Designing a minibinder against a nitrous oxide reduction protein

The target was a nitrous oxide reduction protein from Bacillaceae.

Target sequence: MRKILVYFIGIIILSGCAGTQSFEPVEINPEIDVCEICNMSIAHENYATEIISSEGDVFKFDDIGCMVEFLEKDKSLAKDKVAKQFVRDSETGEWLELKDAFHAFHPEFWTPMANGIVTFKDQERAESYMKEQGKGELYNYERFLKHQWSWKQ

Starting binder sequence: GLSPRERNREEYAEKYAPKHPRIYRYIRIYTRKSRRYYRIARRTSNPIVRRIALTLARIYEFLVELLIAQV

Structure prediction before any mutation:
Amino acid sequence: MRKILVYFIGIIILSGCAGTQSFEPVEINPEIDVCEICNMSIAHENYATEIISSEGDVFKFDDIGCMVEFLEKDKSLAKDKVAKQFVRDSETGEWLELKDAFHAFHPEFWTPMANGIVTFKDQERAESYMKEQGKGELYNYERFLKHQWSWKQ
Amino acid sequence: GLSPRERNREEYAEKYAPKHPRIYRYIRIYTRKSRRYYRIARRTSNPIVRRIALTLARIYEFLVELLIAQV
Repeated sequence: MRKILVYFIGIIILSGCAGTQSFEPVEINPEIDVCEICNMSIAHENYATEIISSEGDVFKFDDIGCMVEFLEKDKSLAKDKVAKQFVRDSETGEWLELKDAFHAFHPEFWTPMANGIVTFKDQERAESYMKEQGKGELYNYERFLKHQWSWKQ
Repeated sequence: GLSPRERNREEYAEKYAPKHPRIYRYIRIYTRKSRRYYRIARRTSNPIVRRIALTLARIYEFLVELLIAQV
């Protein structure tokens, strides 16, 4: 046990020693990670989102709507201290920055917190999802920022 | 009554409410502390401060592992 712990620590230190620091998403552990705002287990990893603060703190969420709600309602982190907002492609699980994402929106689309916003890396995939569902509205980042959240009414 | 969207949210909450809410809370707190101390160690030029920060970071990381073992 002690040798394994020292070995893991040594590997982490060596692999992290070089280069310019950047804000990177942290992997979700669905067995222990809970959403910062709603306190539910992050069981559907492809819908998970993260905020990285300018100080390097990581805040994890089970839904894109919880991430937005955290910044608007939960005064734990000032908006000017946000360095990065990460979302995942709902089909592949690839992390991407929120500002680069596309979404398919409909109130009936299944999402962990019933926000109905399904995220994709590119526009074509969001459009394909909506075609399969027979409904929805395409969001780019500008349109996403104008979304009418039920908790803001 | 509740809207269909609000009702779906309540069903999801019942399925995925954390089984160990106090343990999960401390896992978050100690994980955040460990990461902060690793950042201090990475940013400092003082080798004494670096050693102390790394030690604290590893202690909090170990406490997280103990808490994970309880779930």

Nothing here was measured; every structure and outcome is a computed prediction.

Trial 1 made A17R/R43L, in a binder loop and helix 2 respectively. The starting design had no reliable placement on the target, so the old contacts were unknown. Carrying both changes, the predicted complex appeared far more stable, and this became the current lead. Arg17 only grazed target Met40, and Leu43 target Gly19, too little to explain the gain.

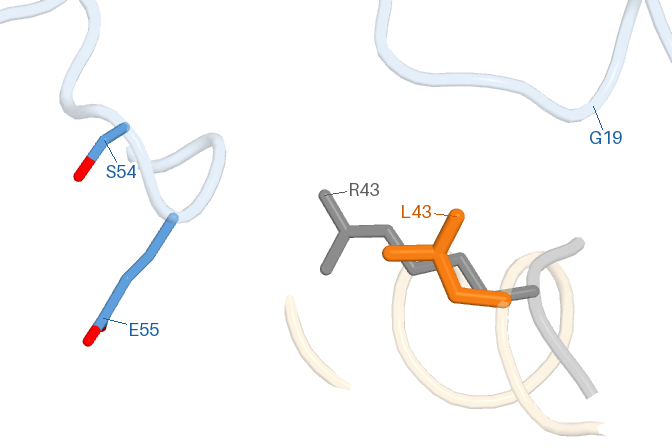
R43L, with the old side chain gray, the new one orange, and target Gly19, Ser54 and Glu55 blue. Throughout, dashed lines are the polar contacts of just the one model drawn; the text counts only contacts that most of the models share.

Trial 2 made R9I/Y12F in helix 1. Arg9 had hydrogen-bonded to target Asn115 and the Met113 backbone. Tyr12 had nestled among target Met40, His44, Trp110, Pro112 and Met113, hydrogen-bonding to His44. Predicted affinity was severely compromised, and the pair was dropped. No reliable placement remained, perhaps because neither new side chain could make those bonds.

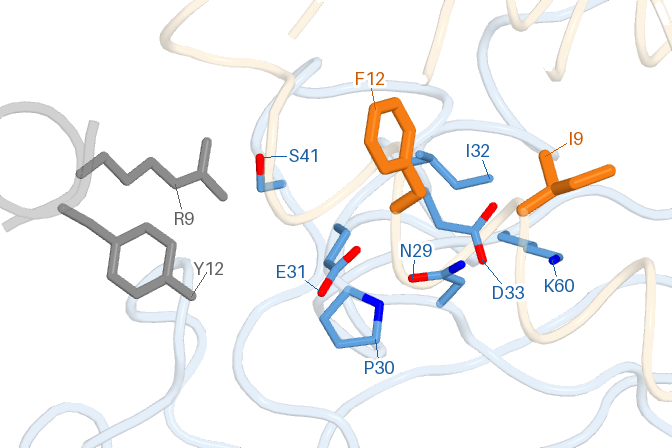
R9I/Y12F overlaid on the earlier pose, with target residues including Glu31, Ile32 and Ser41.

Trial 3 made Y24L in helix 2, where tyrosine had rested against target Ile32 and Val34 and hydrogen-bonded to the Glu31 backbone. Here the change raised predicted binding greatly and was kept. Leu24 retained both hydrophobic contacts, while binder Arg17 settled onto target Met40 and binder Pro18 left target Asn39. A better fit to the aliphatic patch probably outweighed the lost bond.

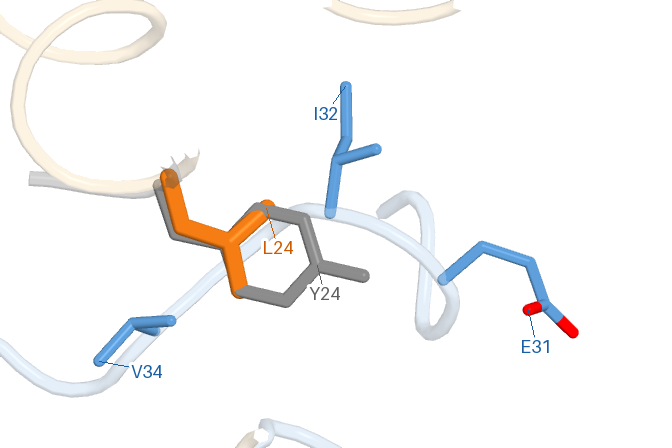
Y24L with target Glu31, Ile32 and Val34.

Trial 4 made R5F/L24V. Arg5, in helix 1, had touched target Ala114 and hydrogen-bonded to Asn115 and Ser150; binder Leu24 had covered target Ile32 and Val34. Swapping these in was predicted to give a weaker binder, so neither stayed. Phe5 lay against target Ala114 and Asn115 without hydrogen bonds, and Val24 kept leucine's partners. Either the missing bonds or valine's shorter reach could have been responsible.

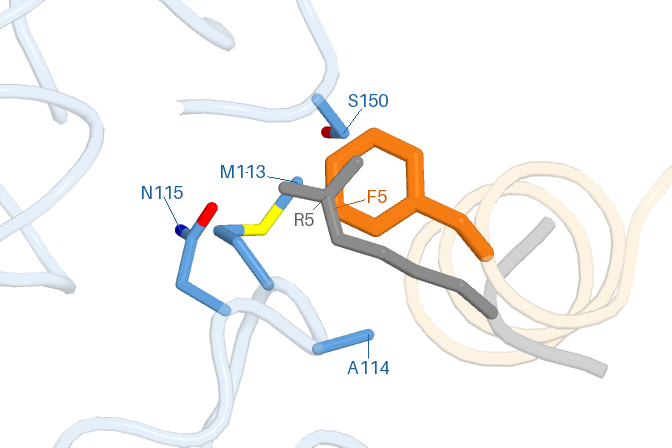
R5F with target Ala114, Asn115 and Ser150.

Trial 5 made Y16Q in helix 1. Tyr16 had leaned on target Ala43 and His44, with its backbone hydrogen-bonded to Ser41. In the model, the change left the binder far worse at binding and was discarded. Gln16 kept the backbone bonds but contacted target Met40 instead. Binder Arg5 lost its hydrogen bonds, and binder Tyr12 left target Met40, suggesting that the ring had helped seat the whole helix.

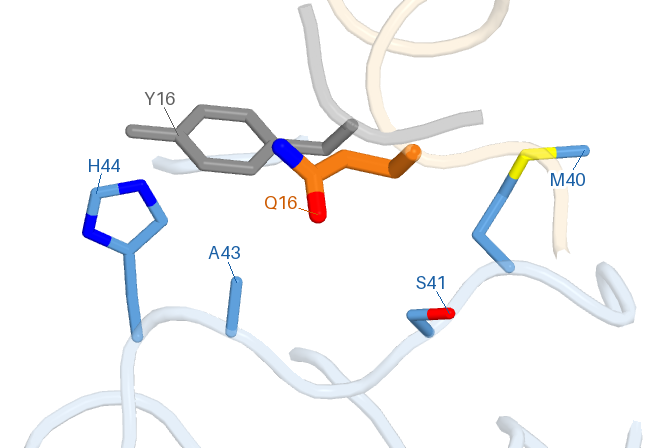
Y16Q with target Met40, Ser41, Ala43 and His44.

Trial 6 made R17A/L24Y, replacing residues that touched target Met40 and the Ile32 and Val34 patch, respectively. With these reversions, the modelled complex appeared far less stable, and the current lead stood. The binder had no dependable placement. Since it differed from the trial 1 design only at position 17, Arg17 seemed to matter, and R43L alone looked insufficient.

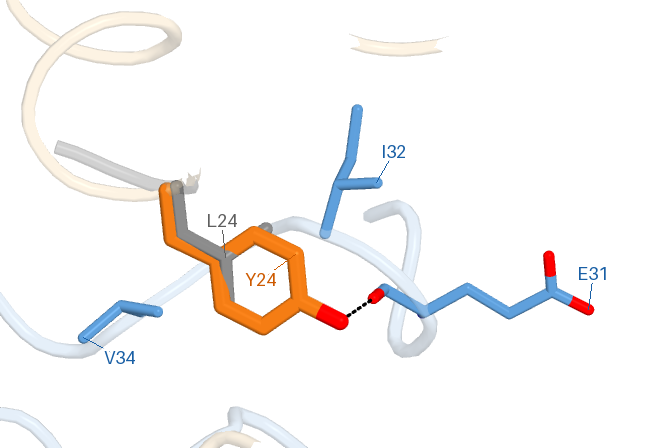
L24Y with target Glu31, Ile32 and Val34.

Trial 7 made N8Q in helix 1, where asparagine had just brushed target Ala114. Predicted affinity improved, and the change joined the current lead. Gln8 sat against target Ala114 and hydrogen-bonded to the Thr111 backbone. Its extra methylene probably brought the amide within reach.

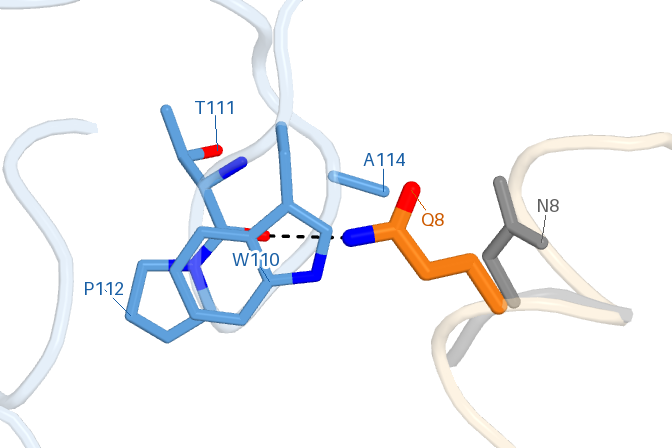
N8Q with target Trp110, Thr111, Pro112 and Ala114.

Trial 8 made R5Y/R9F. Between them, these arginines had hydrogen-bonded to target Asn115, Ser150 and the Met113 backbone. Here the pair lowered predicted binding sharply and was rejected. No trustworthy pose emerged. Rigid rings may have been poor substitutes for long, flexible hydrogen-bond donors, though neither change was tested alone.

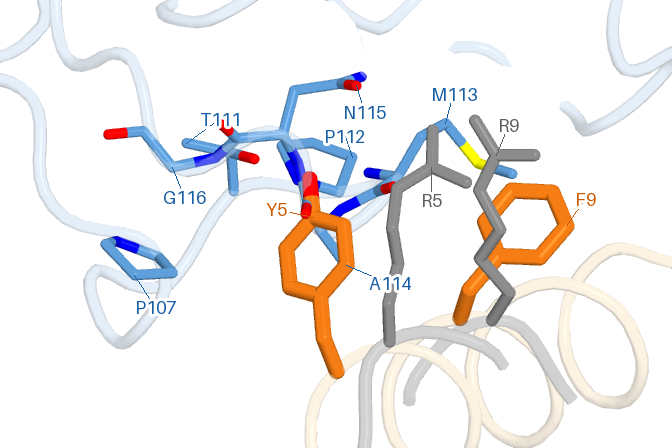
R5Y/R9F overlaid on the earlier pose, with target residues including Met113, Ala114 and Asn115.

Trial 9 made R35Y/L43I in helix 2. Arg35 had skimmed target Val26, Gly56 and Val58, and binder Leu43 had rested on target Gly19. The swap was expected to weaken the binder and was not kept. Tyr35 reached target Phe8, while Ile43 made no lasting contact. Losing the Gly19 contact was one possible cause.

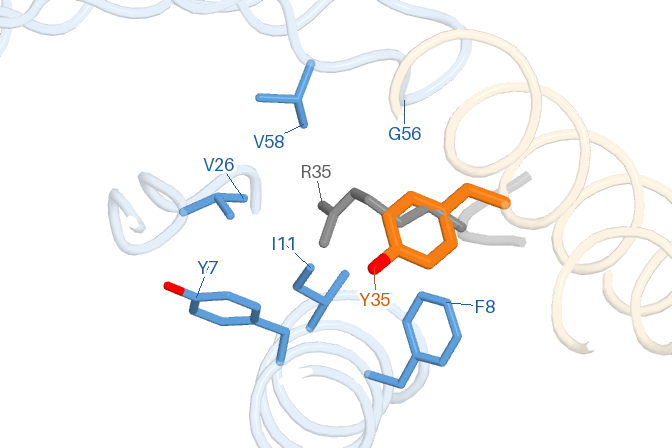
R35Y with target residues including Phe8, Val26, Gly56 and Val58.

Trial 10 made L43Q, again replacing the leucine on target Gly19. In the model, binding appeared about the same, and leucine stayed. Gln43 had no consistent partner, while binder Arg39 gained a salt bridge to target Asp57. Either that compensated, or the Gly19 contact mattered little.

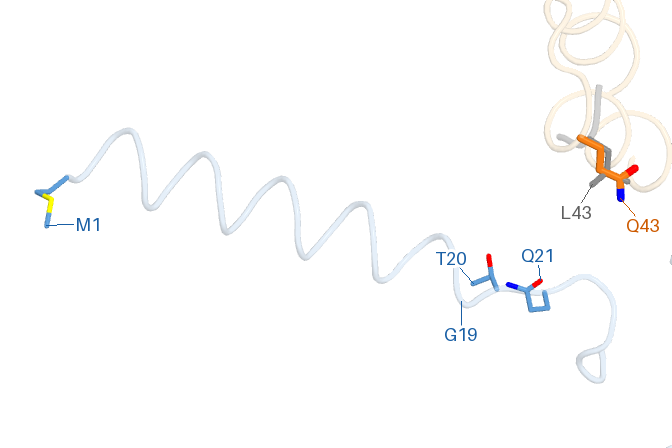
L43Q with target Gly19, Thr20 and Gln21.

Trial 11 made R5S/R17A. Arg5 had engaged target Ala114, Asn115 and Ser150, and binder Arg17 had touched target Met40. Carrying this pair, the computed complex appeared far less stable, so both arginines stayed. Ser5 and Ala17 scarcely reached target Ala114 and Met40, and binder Pro18 also lost Met40. The replacements were probably too short, though their separate costs were unknown.

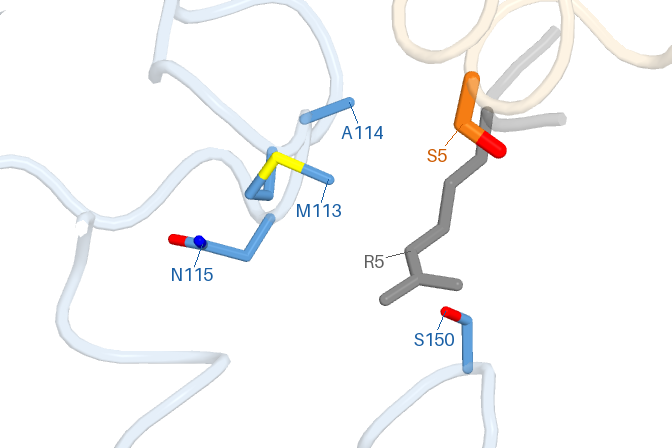
R5S with target Ala114, Asn115 and Ser150.

Trial 12 made A13R in helix 1, where alanine had contacted target Met40. Predicted affinity was essentially unaltered, and alanine was retained. Arg13 also contacted Met40 and added no partners, suggesting room for a longer side chain but little use for one.

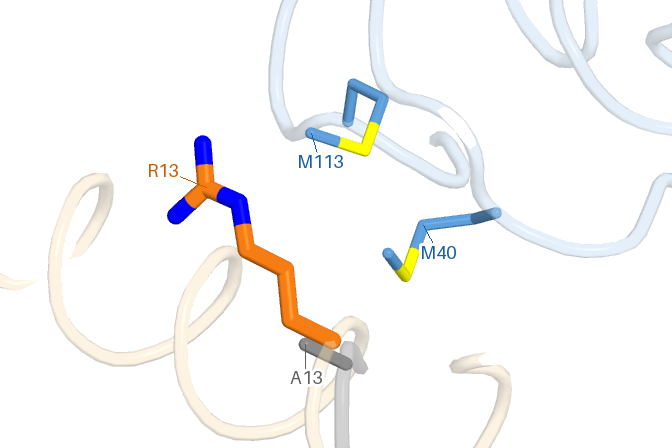
A13R with target Met40 and Met113.

Trial 13 made Y16G, removing the ring that lay on target Ala43 and His44. Here the change lowered predicted binding greatly and was dropped. Gly16 kept a backbone bond to target Ser41. Binder Tyr12 traded its His44 bond and Trp110 contact for target Ser41 and Met113, binder Ile27 left target Ile32, and binder Arg36 gained a salt bridge to target Glu55. As with glutamine, backbone bonding seemed insufficient without the ring, and glycine may also have loosened the helix.

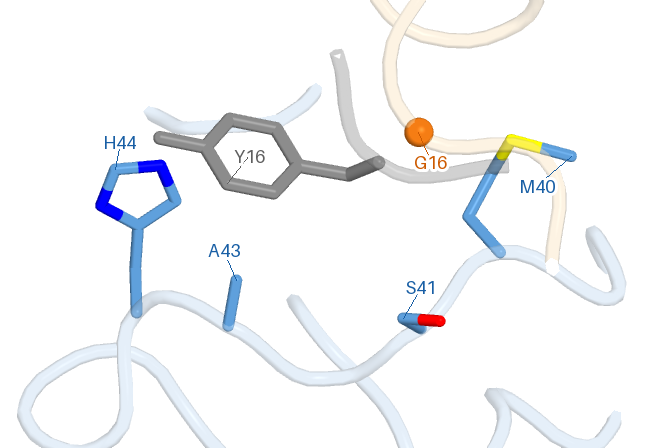
Y16G with target Met40, Ser41, Ala43 and His44.

Trial 14 made L24F, at the leucine covering target Ile32 and Val34. Swapping in phenylalanine gave a weaker predicted binder, so leucine stayed. Phe24 touched the same pair, and binder Arg35 gained contact with target Val26, but binder Ile27 lost target Ile32. Like tyrosine, it may have been too bulky for this patch.

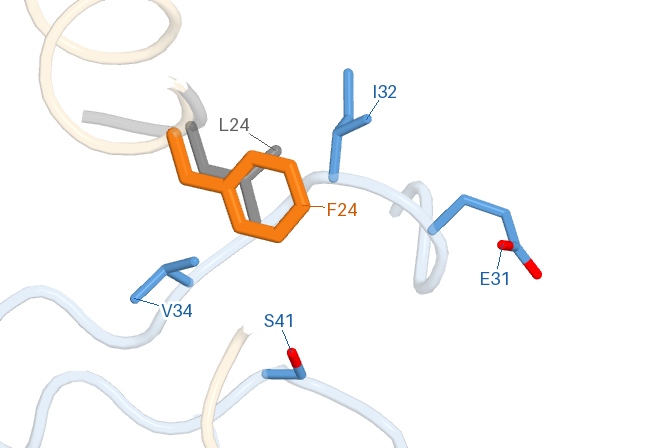
L24F with target Glu31, Ile32, Val34 and Ser41.

Trial 15 made Q8N/I48L. Gln8 had engaged target Thr111 and Ala114, while Ile48, in binder helix 3, had no regular target contact. In the model, the pair left the binder worse at binding and was discarded. Asn8 only brushed target Ala114, and Leu48 found no partner. Binder Tyr12 gained target Met113, but binder Arg5 lost its bond to target Asn115 and binder Ile27 left target Ile32. Given trial 7, the shorter amide was the likelier cause.

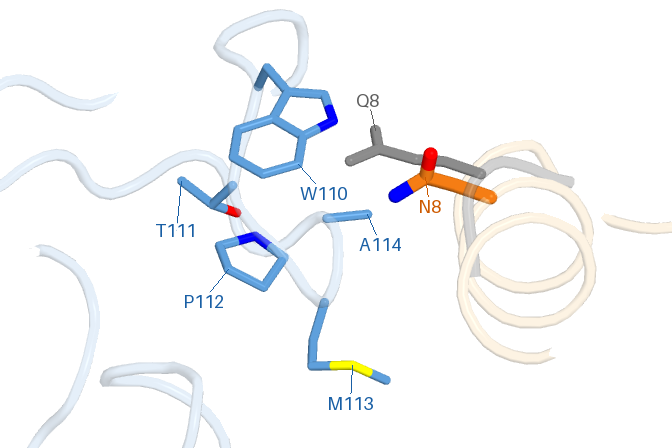
Q8N with target residues including Thr111 and Ala114.

Trial 16 made P18D/L24W. Pro18, in the binder loop, had touched target Met40, and binder Leu24 had touched target Ile32 and Val34. With both changes, the predicted complex appeared far less stable, and the current lead stood. The binder could not be placed reliably. A charge beside methionine, a looser loop or an oversized ring could each have contributed.

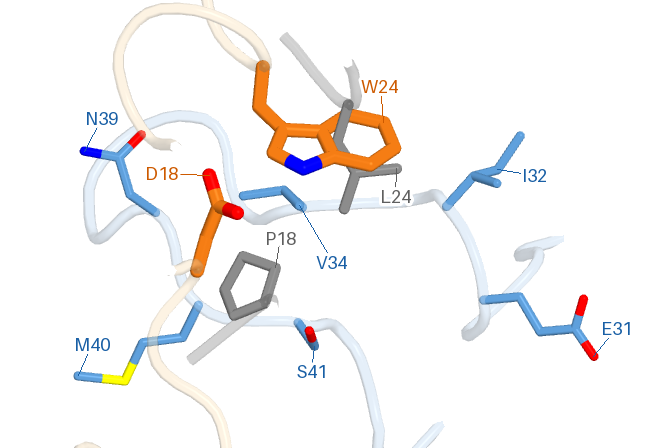
P18D/L24W with target residues including Ile32, Val34 and Met40.

Trial 17 made I27M/R35L in helix 2. Ile27 had rested on target Ile32, and binder Arg35 had grazed target Val26, Gly56 and Val58. Predicted affinity was compromised, and the pair was rejected. The binder shifted, putting Met27 on target Tyr7 and Leu35 on target Ile11. Binder Thr31, Arg39 and Glu61 gained contacts with target Tyr7, Asp57 and Phe8, respectively, while binder Ile68 left target Ile32. The new contacts apparently did not make up for those lost at Ile32.

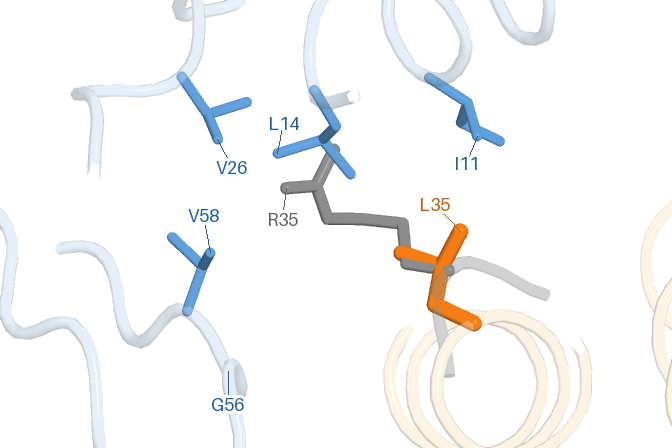
R35L with target residues including Ile11, Val26, Gly56 and Val58.

The best design overall carried N8Q/A17R/Y24L/R43L. It had a confidently modelled interface and was predicted to bind far better than the start.

Final binder sequence: GLSPRERQREEYAEKYRPKHPRILRYIRIYTRKSRRYYRIARLTSNPIVRRIALTLARIYEFLVELLIAQV

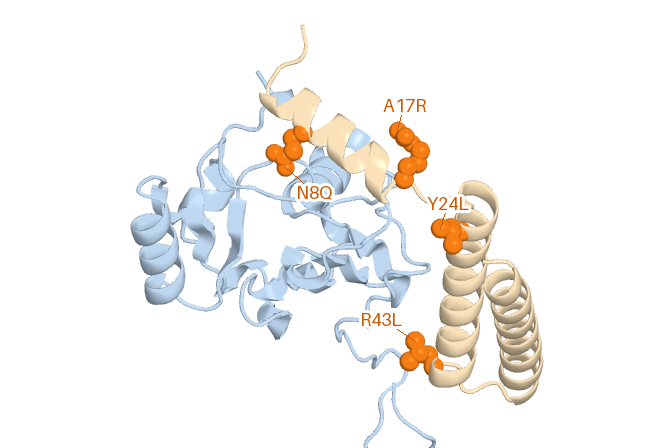
The final complex, with the target pale blue, the binder pale orange and the side chains that differ from the start as orange spheres.

The predictions favored a binder whose helix 1 offered long hydrogen-bond donors, Arg5, Gln8 and Arg9, to the target loop from Thr111 to Asn115, with binder Tyr12 and Tyr16 against target His44. Binder Ala13, Arg17 and Pro18 gathered around target Met40. The target's Ile32 and Val34 patch preferred a medium aliphatic side chain, leucine, at binder position 24, with binder Ile27 and Ile68 also on Ile32. Binder Arg28, Arg32 and Arg36 formed salt bridges with target Glu36 or Asp57, and binder Arg39 hydrogen-bonded to target Gln21 and the Glu55 backbone, though these four were never varied.

Binder positions 13 and 43 tolerated arginine and glutamine, respectively. The predictions disfavored removing the ring at 16, placing an aromatic at 24 or shortening the amide at 8. On the evidence of paired changes, they also disfavored replacing the arginines at 5, 9 and 17 or making position 35 hydrophobic.